Mutating an antibody Fv against a Chloroflexota N-acetyltransferase

The target was an N-acetyltransferase from a Chloroflexota bacterium: MNDTPGEGPRIVDAPDAGRYEARLDGQLVGFSEYRLRQDRIIFVHTVVLPEFEGRGFGSRLAAGALDDARARGLSVVPRCPFIAAYIRGHPAYADLVSGSAGEGPAQPAVD

The starting Fv, numbered sequentially along each chain, was: VH: QVQLVQSGAEVKKTGSSVKVSCKASGYNIDYLFIHWVRQAPGQALEWMGHFIPSLNITKYNDKFKGRVTLTVDRSMSTAYMELSSLRSEDTAMYYCKTRMRHRDYWGQGTMVTVSS VL: DIVMTQSPDSLAVSLGERATINCKSSQSVYDDDDEVNLLTWYQQKPGQPPKLLIYWASKRASGVPDRFSGSGSGTDFTLTISSLQAEDVAVYYCQNTDDDQNTFGQGTKVEIK

Backbone model:
């Protein structure tokens, strides 16, 4: 038997609202707001509704959003701290980041 | 890998219209920002506009607004650029293009020749 | 509308020497939200579509040799070819790549001296 009942929320794109939504039985449980550009998606704000916190739904939302960005051929600009932290903890998504170490600011002044 | 294949060369009279097709293969067209760019012989590149199929949003270069129509047929995975009220200065190579993961994918170009 | 102005219109450089192409925009192409400059450089050889060289003013596209580099911010940008090779003979274009307008510069032809 597949563990379908324990999979958690569906992650869907809501382009009219400019966000990915996590929905459990049709009920909104969280979202990740974005701005879409031709070659990248900028994640700006991620929310898990308070009554659904602590159940791993934020991580499911991040994975679903990043999987969709990959399918769309987009680089990811993680302005959202939650998405940024998720990517740092999940190296399989590191290749999506458009602001990787090669783009970073100059090294701090030394001595 | 996405491929963009354009329709063949066109010879048109002034005052008529041309519709250039751009078939996308190897990828879902809804995920593509489809740009149209033209280049008259010996001249600079000129951006005409883009269409975002997933959002049904079109942006045009103001120079062409009113004469250019960008559309998509999702069932055929094909983008179209129609230019109306053709003038001799519209003689150019017309390209469709998209960008994925910081790589450009260009159609092979469609030469449109406009004569009186 | 944003106007992109390149200089010079043409440039002759000896093999192995540095080639420098400038691009000025009439308005800033810096995107505050992304903290990037929306400035692209293309290389175009006769009979071919343009090839992407540099995006976001300074990032080399995949497969572009290290001798190509982009710099600048806001309104003033530079493409540098550190050691010109025979295969670098082409016309080079800058382009702003924002949401509304995607204007090209007039092009700079690079030739071997």
């Amino acid at each position: 038997m597949n563990d379908t009942p324990g999979e958690g929320p569906r992650i869907v794109d809501a382009p009219d609202a400019g966000r990915y939504e996590a929905r459990l039985d049709g009920q909104l449980v969280g979202f990740s707001e974005y701005r879409l550009r031709q070659d990248r998606i900028i994640f700006v704000h991620t929310v898990v509704l308070p009554e659904f916190e602590g159940r791993g739904f934020g991580s499911r939302l991040a994975a679903g959003a990043l999987d969709d960005a990959r399918a769309r051929g987009l680089s990811v600009v993680p302005r959202c701290p939650f998405i940024a932290a998720y990517i740092r903890g999940h190296p399989a998504y590191a290749d999506l980041v458009s602001g990787s170490a090669g783009e970073g600011p100059a090294q701090p002044a030394v001595d | 890998q996405v491929q963009l294949v354009q329709s063949g060369a066109e010879v048109k009279k002034t005052g008529s219209s041309v519709k250039v097709s751009c078939k996308a293969s190897g990828y879902n067209i809804d995920y593509l920002f489809i740009h149209w760019v033209r280049q008259a012989p010996g001249q600079a590149l000129e951006w005409m506009g883009h269409f975002i199929p997933s959002l049904n949003i079109t942006k045009y270069n103001d120079k062409f607004k009113g004469r250019v129509t960008l559309t998509v047929d999702r069932s055929m995975s094909t983008a179209y650029m129609e230019l109306s009220s053709l003038r001799s200065e519209d003689t150019a190579m017309y390209y469709c293009k998209t960008r994925m993961r910081h790589r450009d994918y260009w159609g092979q170009g469609t030469m449109v020749t406009v004569s009186s | 509308d944003i106007v992109m102005t390149q200089s010079p219109d043409s440039l002759a450089v000896s093999l192995g020497e540095r080639a420098t192409i400038n691009c000025k925009s009439s308005q800033s192409v810096y995107d505050d939200d992304d903290e990037v400059n929306l400035l692209t450089w293309y290389q175009q050889k006769p009979g071919q579509p343009p090839k992407l060289l540099i995006y976001w003013a300074s990032k080399r596209a995949s497969g572009v040799p290290d001798r190509f580099s982009g710099s600048g911010s806001g309104t003033d940008f530079t493409l540098t070819i550190s050691s010109l090779q025979a295969e670098d003979v082409a016309v080079y274009y800058c382009q702003n790549t924002d949401d509304d307008q995607n204007t090209f510069g007039q092009g700079t032809k690079v030739e071997i001296k």

Every structure and effect here comes from a computed prediction of the interface, and none was measured.

Following VL V36->I in step 1, the complex showed improved predicted binding. The starting design had no reliable placement on the target, whereas this variant did, with the CDR-L1 isoleucine resting against target R40. Its extra methyl group probably helped cover the aliphatic part of that arginine. The mutation was kept.

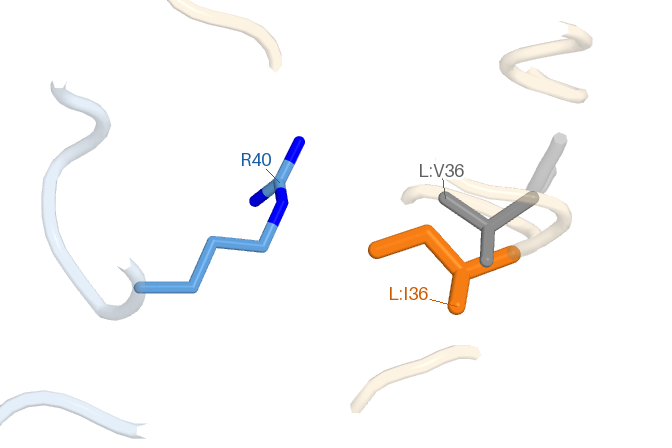
VL V36->I is shown beside target R40, with the old side chain gray, the new one orange and the target residue blue. Here and below, any dashes link polar atoms that lie close in one sampled model; only those that persist from model to model count as bonds in the text.

In step 2, VH R99->H was predicted to bind more loosely than the best design so far. The CDR-H3 arginine had only grazed target Q38 and D39, yet with histidine the binding mode became uncertain. Such light contacts did not explain the loss, and the arginine stayed.

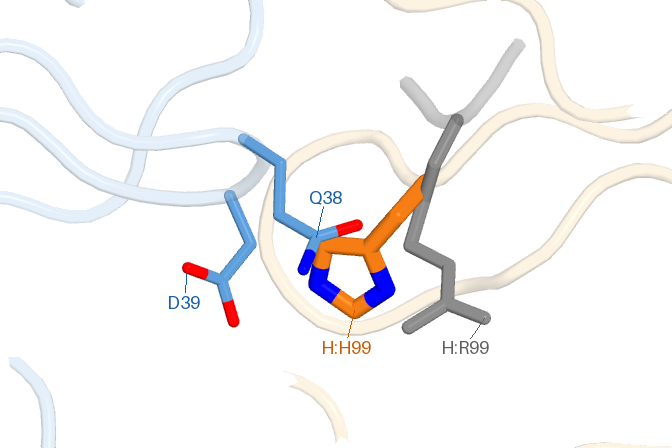
VH R99->H is shown with target Q38 and D39.

Step 3 was VL L38->Y + VL N102->F, and its computed effect on binding was strongly unfavorable. The leucine had brushed target R40 and the asparagine target Q38, while the variant could not be placed reliably. The aromatic rings may have crowded the interface, though neither could be blamed individually. Both were dropped.

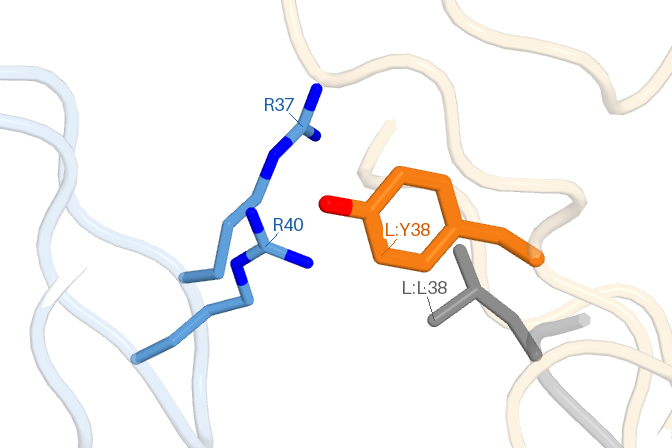
VL L38->Y is shown with target R37 and R40.

At step 4, there was reason to expect that VH F33->M + VH S54->E made binding much weaker. The CDR-H1 phenylalanine had lain against target L36, R37 and Q38, and the CDR-H2 serine had just reached target P15, L36 and R72. No dependable complex remained, perhaps from losing the ring, adding a long acid, or both. Neither mutation was kept.

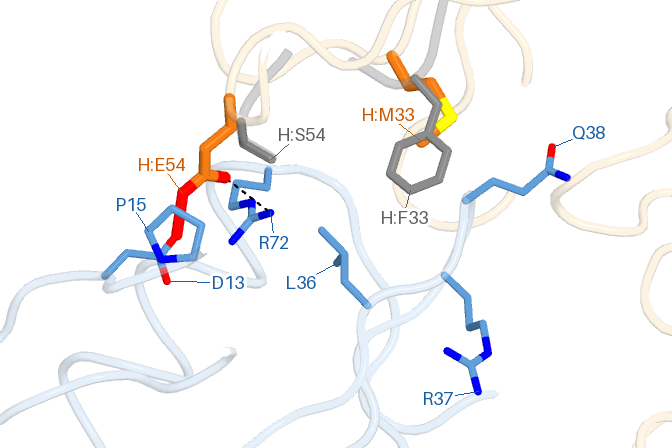
VH F33->M + VH S54->E is shown with target P15, L36, R37, Q38 and R72.

Upon VH Y31->E + VH F33->V in step 5, the complex was predicted to form far less readily. The pair removed the tyrosine that packed against target A71 and R72, along with the phenylalanine on target L36 to Q38, and left no trustworthy pose. Lost aromatic surface in CDR-H1 was a plausible cause, and the pair was discarded.

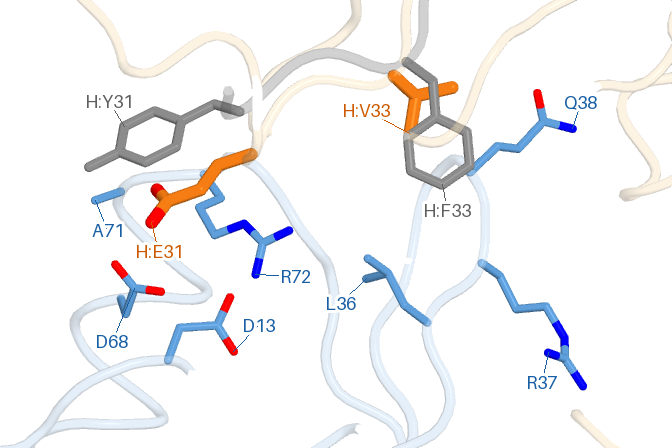
VH Y31->E + VH F33->V is shown with target L36, R37, Q38, A71 and R72.

Step 6, VH F33->N, seemed to hurt predicted binding and was also discarded. This time the phenylalanine was changed alone, and that was enough to unsettle the pose. A small polar amide probably could not replace a flat, nonpolar ring lying across target L36, R37 and Q38.

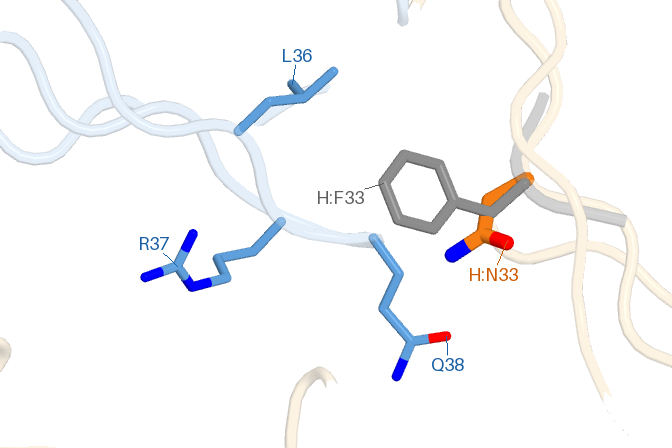
VH F33->N is laid onto the earlier design's pose, beside target L36, R37 and Q38.

Following VH Y27->F in step 7, the modelled complex showed impaired binding. The CDR-H1 tyrosine had skimmed target A71, while phenylalanine settled against target R72 in a shifted pose. VH H102 gained packing with target S75 and VL D34 a salt bridge to target R37, but VH H102 and VL W56 stopped packing against target D39. That loss may have outweighed the gains, and tyrosine was retained.

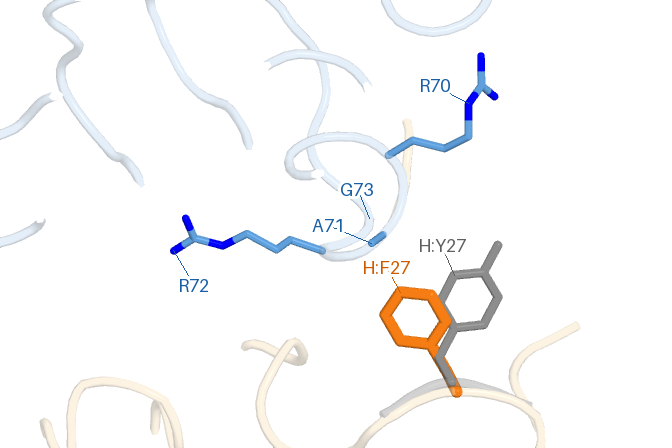
VH Y27->F is shown with target R70 to G73, with the old binder laid onto the new pose.

With VL W56->K in step 8, the binder was expected to hold the target more loosely. The CDR-L2 tryptophan had hydrogen-bonded to target D39 and covered target D39, R40 and S98. Lysine could in principle pair with that aspartate, but it gave no convincing pose, suggesting that the broad indole mattered more than a complementary charge. Tryptophan stayed.

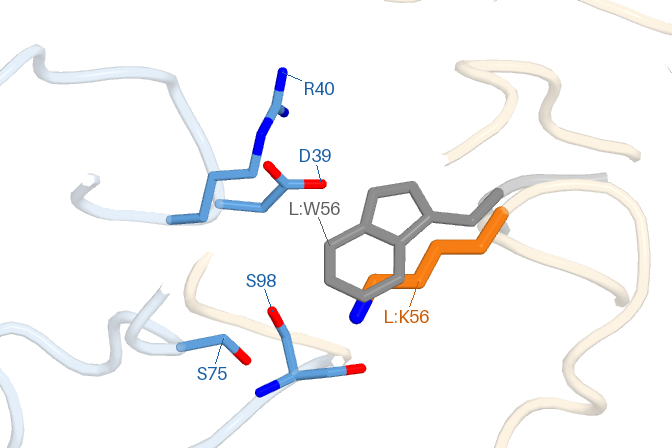
VL W56->K is laid onto the earlier design's pose, beside target D39, R40, S75 and S98.

Step 9 was VH Y31->K, and its predicted effect on binding was favorable. Tyrosine had leaned on target A71 and R72. Lysine still packed against R72 and added a salt bridge to target D13, which apparently more than paid for bringing a positive charge close to the arginine. It joined VL V36->I in the best design so far.

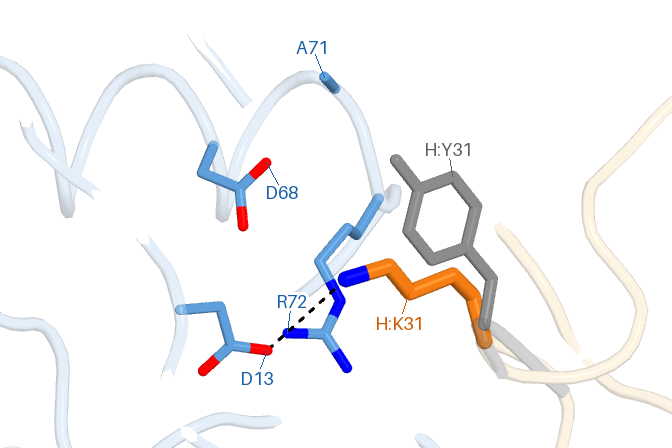
VH Y31->K is shown with target D13, D68, A71 and R72.

At step 10, there was reason to expect weaker binding from VH L55->K. The CDR-H2 leucine had made a nonpolar contact with target P15, which lysine hardly reached. Elsewhere, VH Y27 gained contacts with target A71 and R72, but VH R101 lost its hydrogen bond to target A71 and its packing against G73, and sat near the like-charged target R70. Either site could have caused the decline, and the variant was set aside.

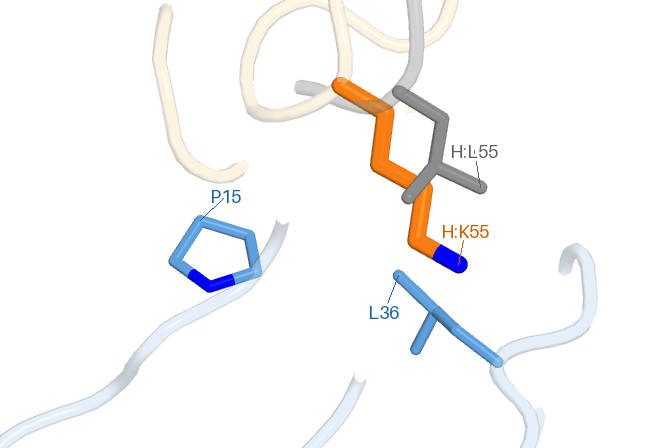
VH L55->K is shown with target P15 and L36.

Upon VH R99->M + VL L38->E in step 11, the complex was predicted to form about as readily as before. Both original residues had made only marginal contact. Methionine now packed against target D39, while glutamate formed a salt bridge with target R40 but also approached the negative D39. The pose shifted, bringing VH Y27 onto target R72 and VL D31 to target R37, and breaking the bond from VH R101 to target A71. Gains and costs seemingly cancelled, and the pair was not kept.

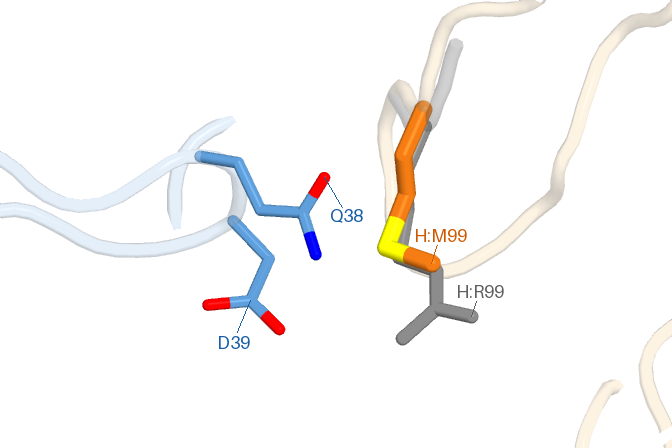
VH R99->M is shown with target Q38 and D39.

Step 12, VL D33->M, appeared to hurt modelled binding. Methionine preserved the backbone hydrogen bond to target R79, which needs no particular side chain, but gave up the salt bridge to target R35. The missing charge was the likely cost, and aspartate stayed.

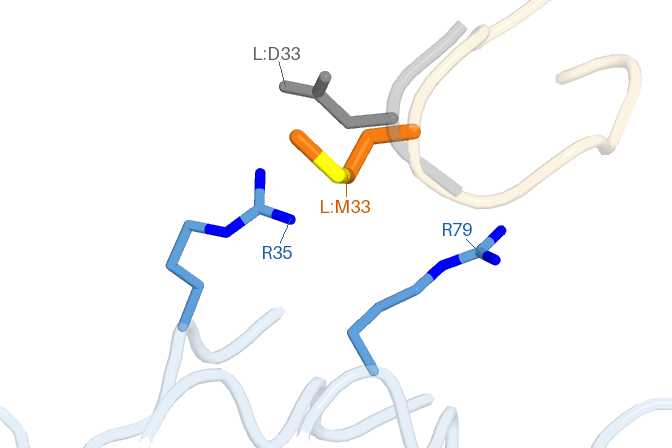
VL D33->M is shown with target R35 and R79.

Following VH R101->E + VL W56->L in step 13, predicted binding was greatly impaired. The arginine had hydrogen-bonded to the target backbone at A71 and G73, and the tryptophan had bonded to target D39 while covering target D39, R40 and S75. Reversing one residue's charge while shrinking the other left no credible pose. Their effects could not be separated, and both were dropped.

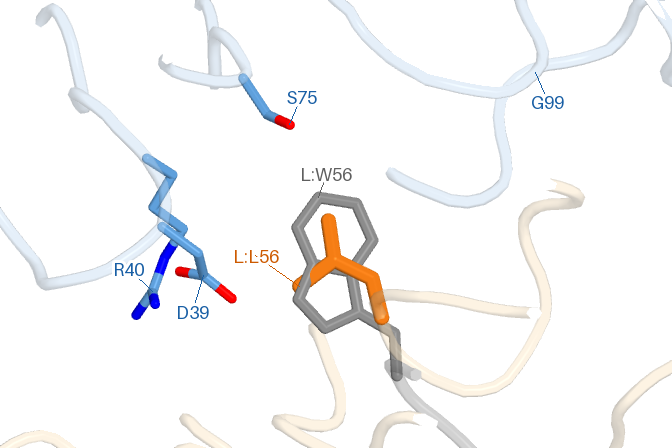
VL W56->L is shown with target D39, R40, S75 and G99.

With VL D34->N in step 14, the binder was predicted to grip more loosely. Aspartate had formed a salt bridge with target R40 and packed against target I42, whereas asparagine lay against target I42 and V77. Letting go of R40 without another bond to it may explain the result. The mutation was not adopted.

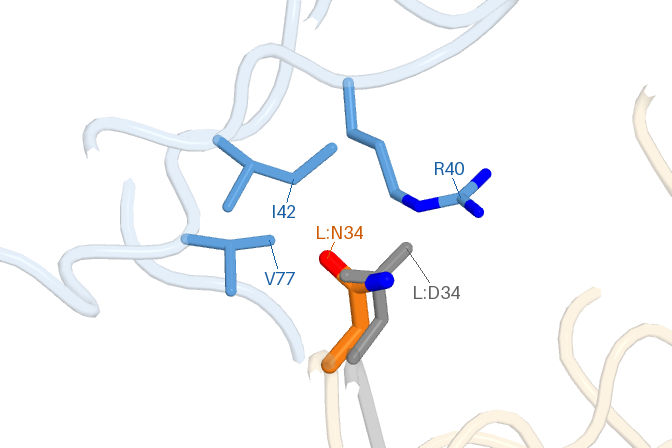
VL D34->N is shown with target R40, I42 and V77.

Step 15 was VL S62->H, and its computed effect was strongly unfavorable. The CDR-L2 serine had lightly touched target G102 and E103, while histidine found no consistent partner. In the shifted pose, VH M100 met target G73, VH R101 traded its bond to target A71 for contacts with target D95 and L96, and VH H102 lost its hydrogen bond to target S75. The rearranged CDR-H3 contacts may have been responsible, though why this mutation altered them was unclear. Serine stayed.

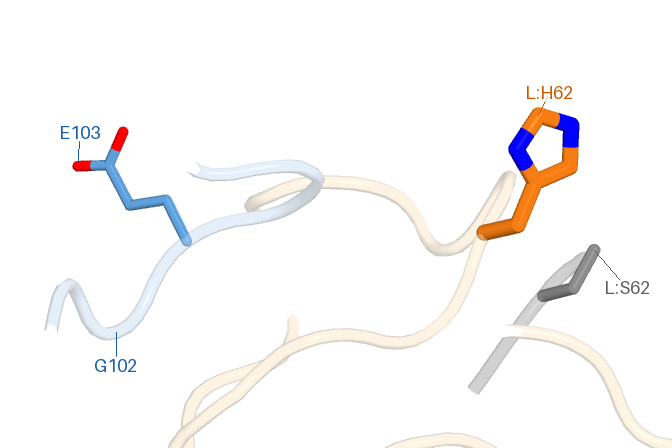
VL S62->H is shown with target G102 and E103.

At step 16, there was reason to expect that VH L55->K + VL D34->S made binding much stronger. Lysine replaced leucine's packing against target P15 with a hydrogen bond to its backbone. Serine exchanged aspartate's salt bridge to target R40 and contact with target I42 for a hydrogen bond and packing with R40, and neighbouring VL D33 gained a salt bridge to target R79. Since the lysine alone had fared worse, serine made the difference in this pairing, perhaps by letting CDR-L1 seat better. Serine was never tried without the lysine, and both were carried forward.

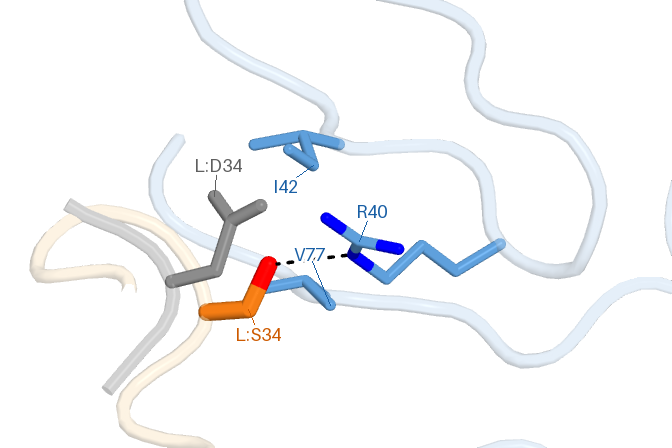
VL D34->S is shown with target R40, I42 and V77.

Upon VH M100->L in step 17, the modelled complex formed about as readily as with the best design so far. Methionine had grazed target A71 and R72, and leucine grazed only R72, as might be expected of a tolerant edge position. The pose shifted and VL D33 lost its salt bridge to target R79, with no clear penalty. Methionine was retained.

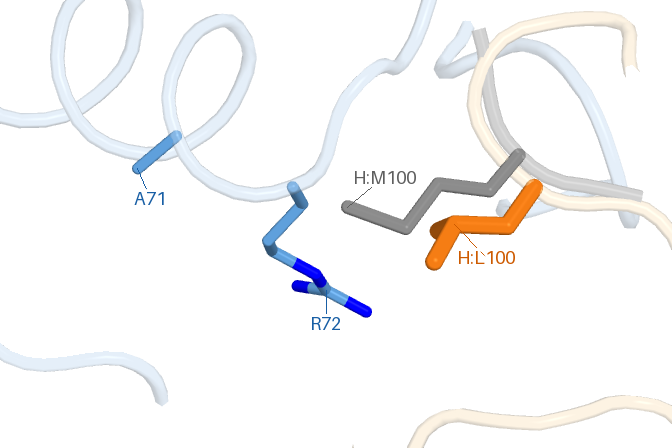
VH M100->L is shown with target A71 and R72.

Step 18, VH S54->D, seemed neutral for predicted binding. Serine had just reached target D16, while aspartate packed against target L36. VH R99 gained packing with target Q38, and the salt bridge to target R79 passed from VL D33 to VL E35. This looked like an even exchange, and it was not kept.

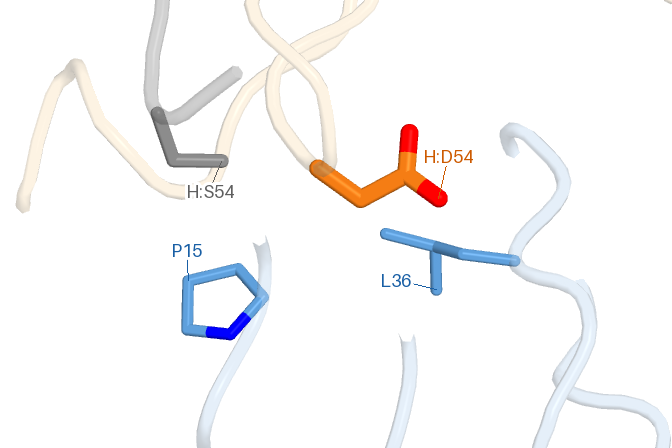
VH S54->D is shown with target P15 and L36, with the old binder laid onto the new pose.

The best design overall came from step 16 and carried VH Y31->K + VH L55->K + VL D34->S + VL V36->I. It had a confidently modelled interface and far better predicted binding than the start: VH: QVQLVQSGAEVKKTGSSVKVSCKASGYNIDKLFIHWVRQAPGQALEWMGHFIPSKNITKYNDKFKGRVTLTVDRSMSTAYMELSSLRSEDTAMYYCKTRMRHRDYWGQGTMVTVSS VL: DIVMTQSPDSLAVSLGERATINCKSSQSVYDDDSEINLLTWYQQKPGQPPKLLIYWASKRASGVPDRFSGSGSGTDFTLTISSLQAEDVAVYYCQNTDDDQNTFGQGTKVEIK

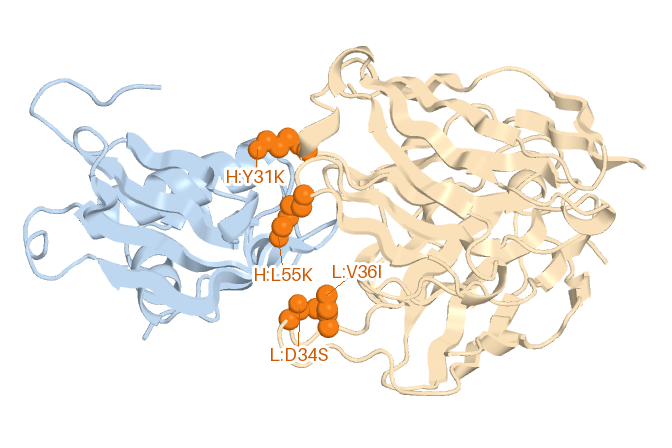
The whole final complex is shown with the target pale blue, the binder pale orange and the mutated side chains as orange spheres.

For this target, the predictions favored large aromatics over the stretch from target L36 to R40, supplied by VH F33 and VL W56, with VH H35 hydrogen-bonding to target Q38. They favored acids facing the nearby arginines: VL D31 for target R40, VL D33 for target R35 and R79, and VL D99 for target R37. Target R40 also suited the nonpolar VL I36 and the small, polar VL S34, the latter together with VH K55 reaching the backbone of target P15. VH K31 supplied a positive charge for target D13, while VH R101 and H102 supplied hydrogen bonds to target A71, G73 and S75.

The predictions argued against replacing VH F33 or VL W56, removing the charge of VL D33, or adding rings at VL positions 38 and 102 together. They also counselled care at lightly contacting positions, since VH Y27->F, VH R99->H and VL S62->H each disturbed the pose and lowered expected binding.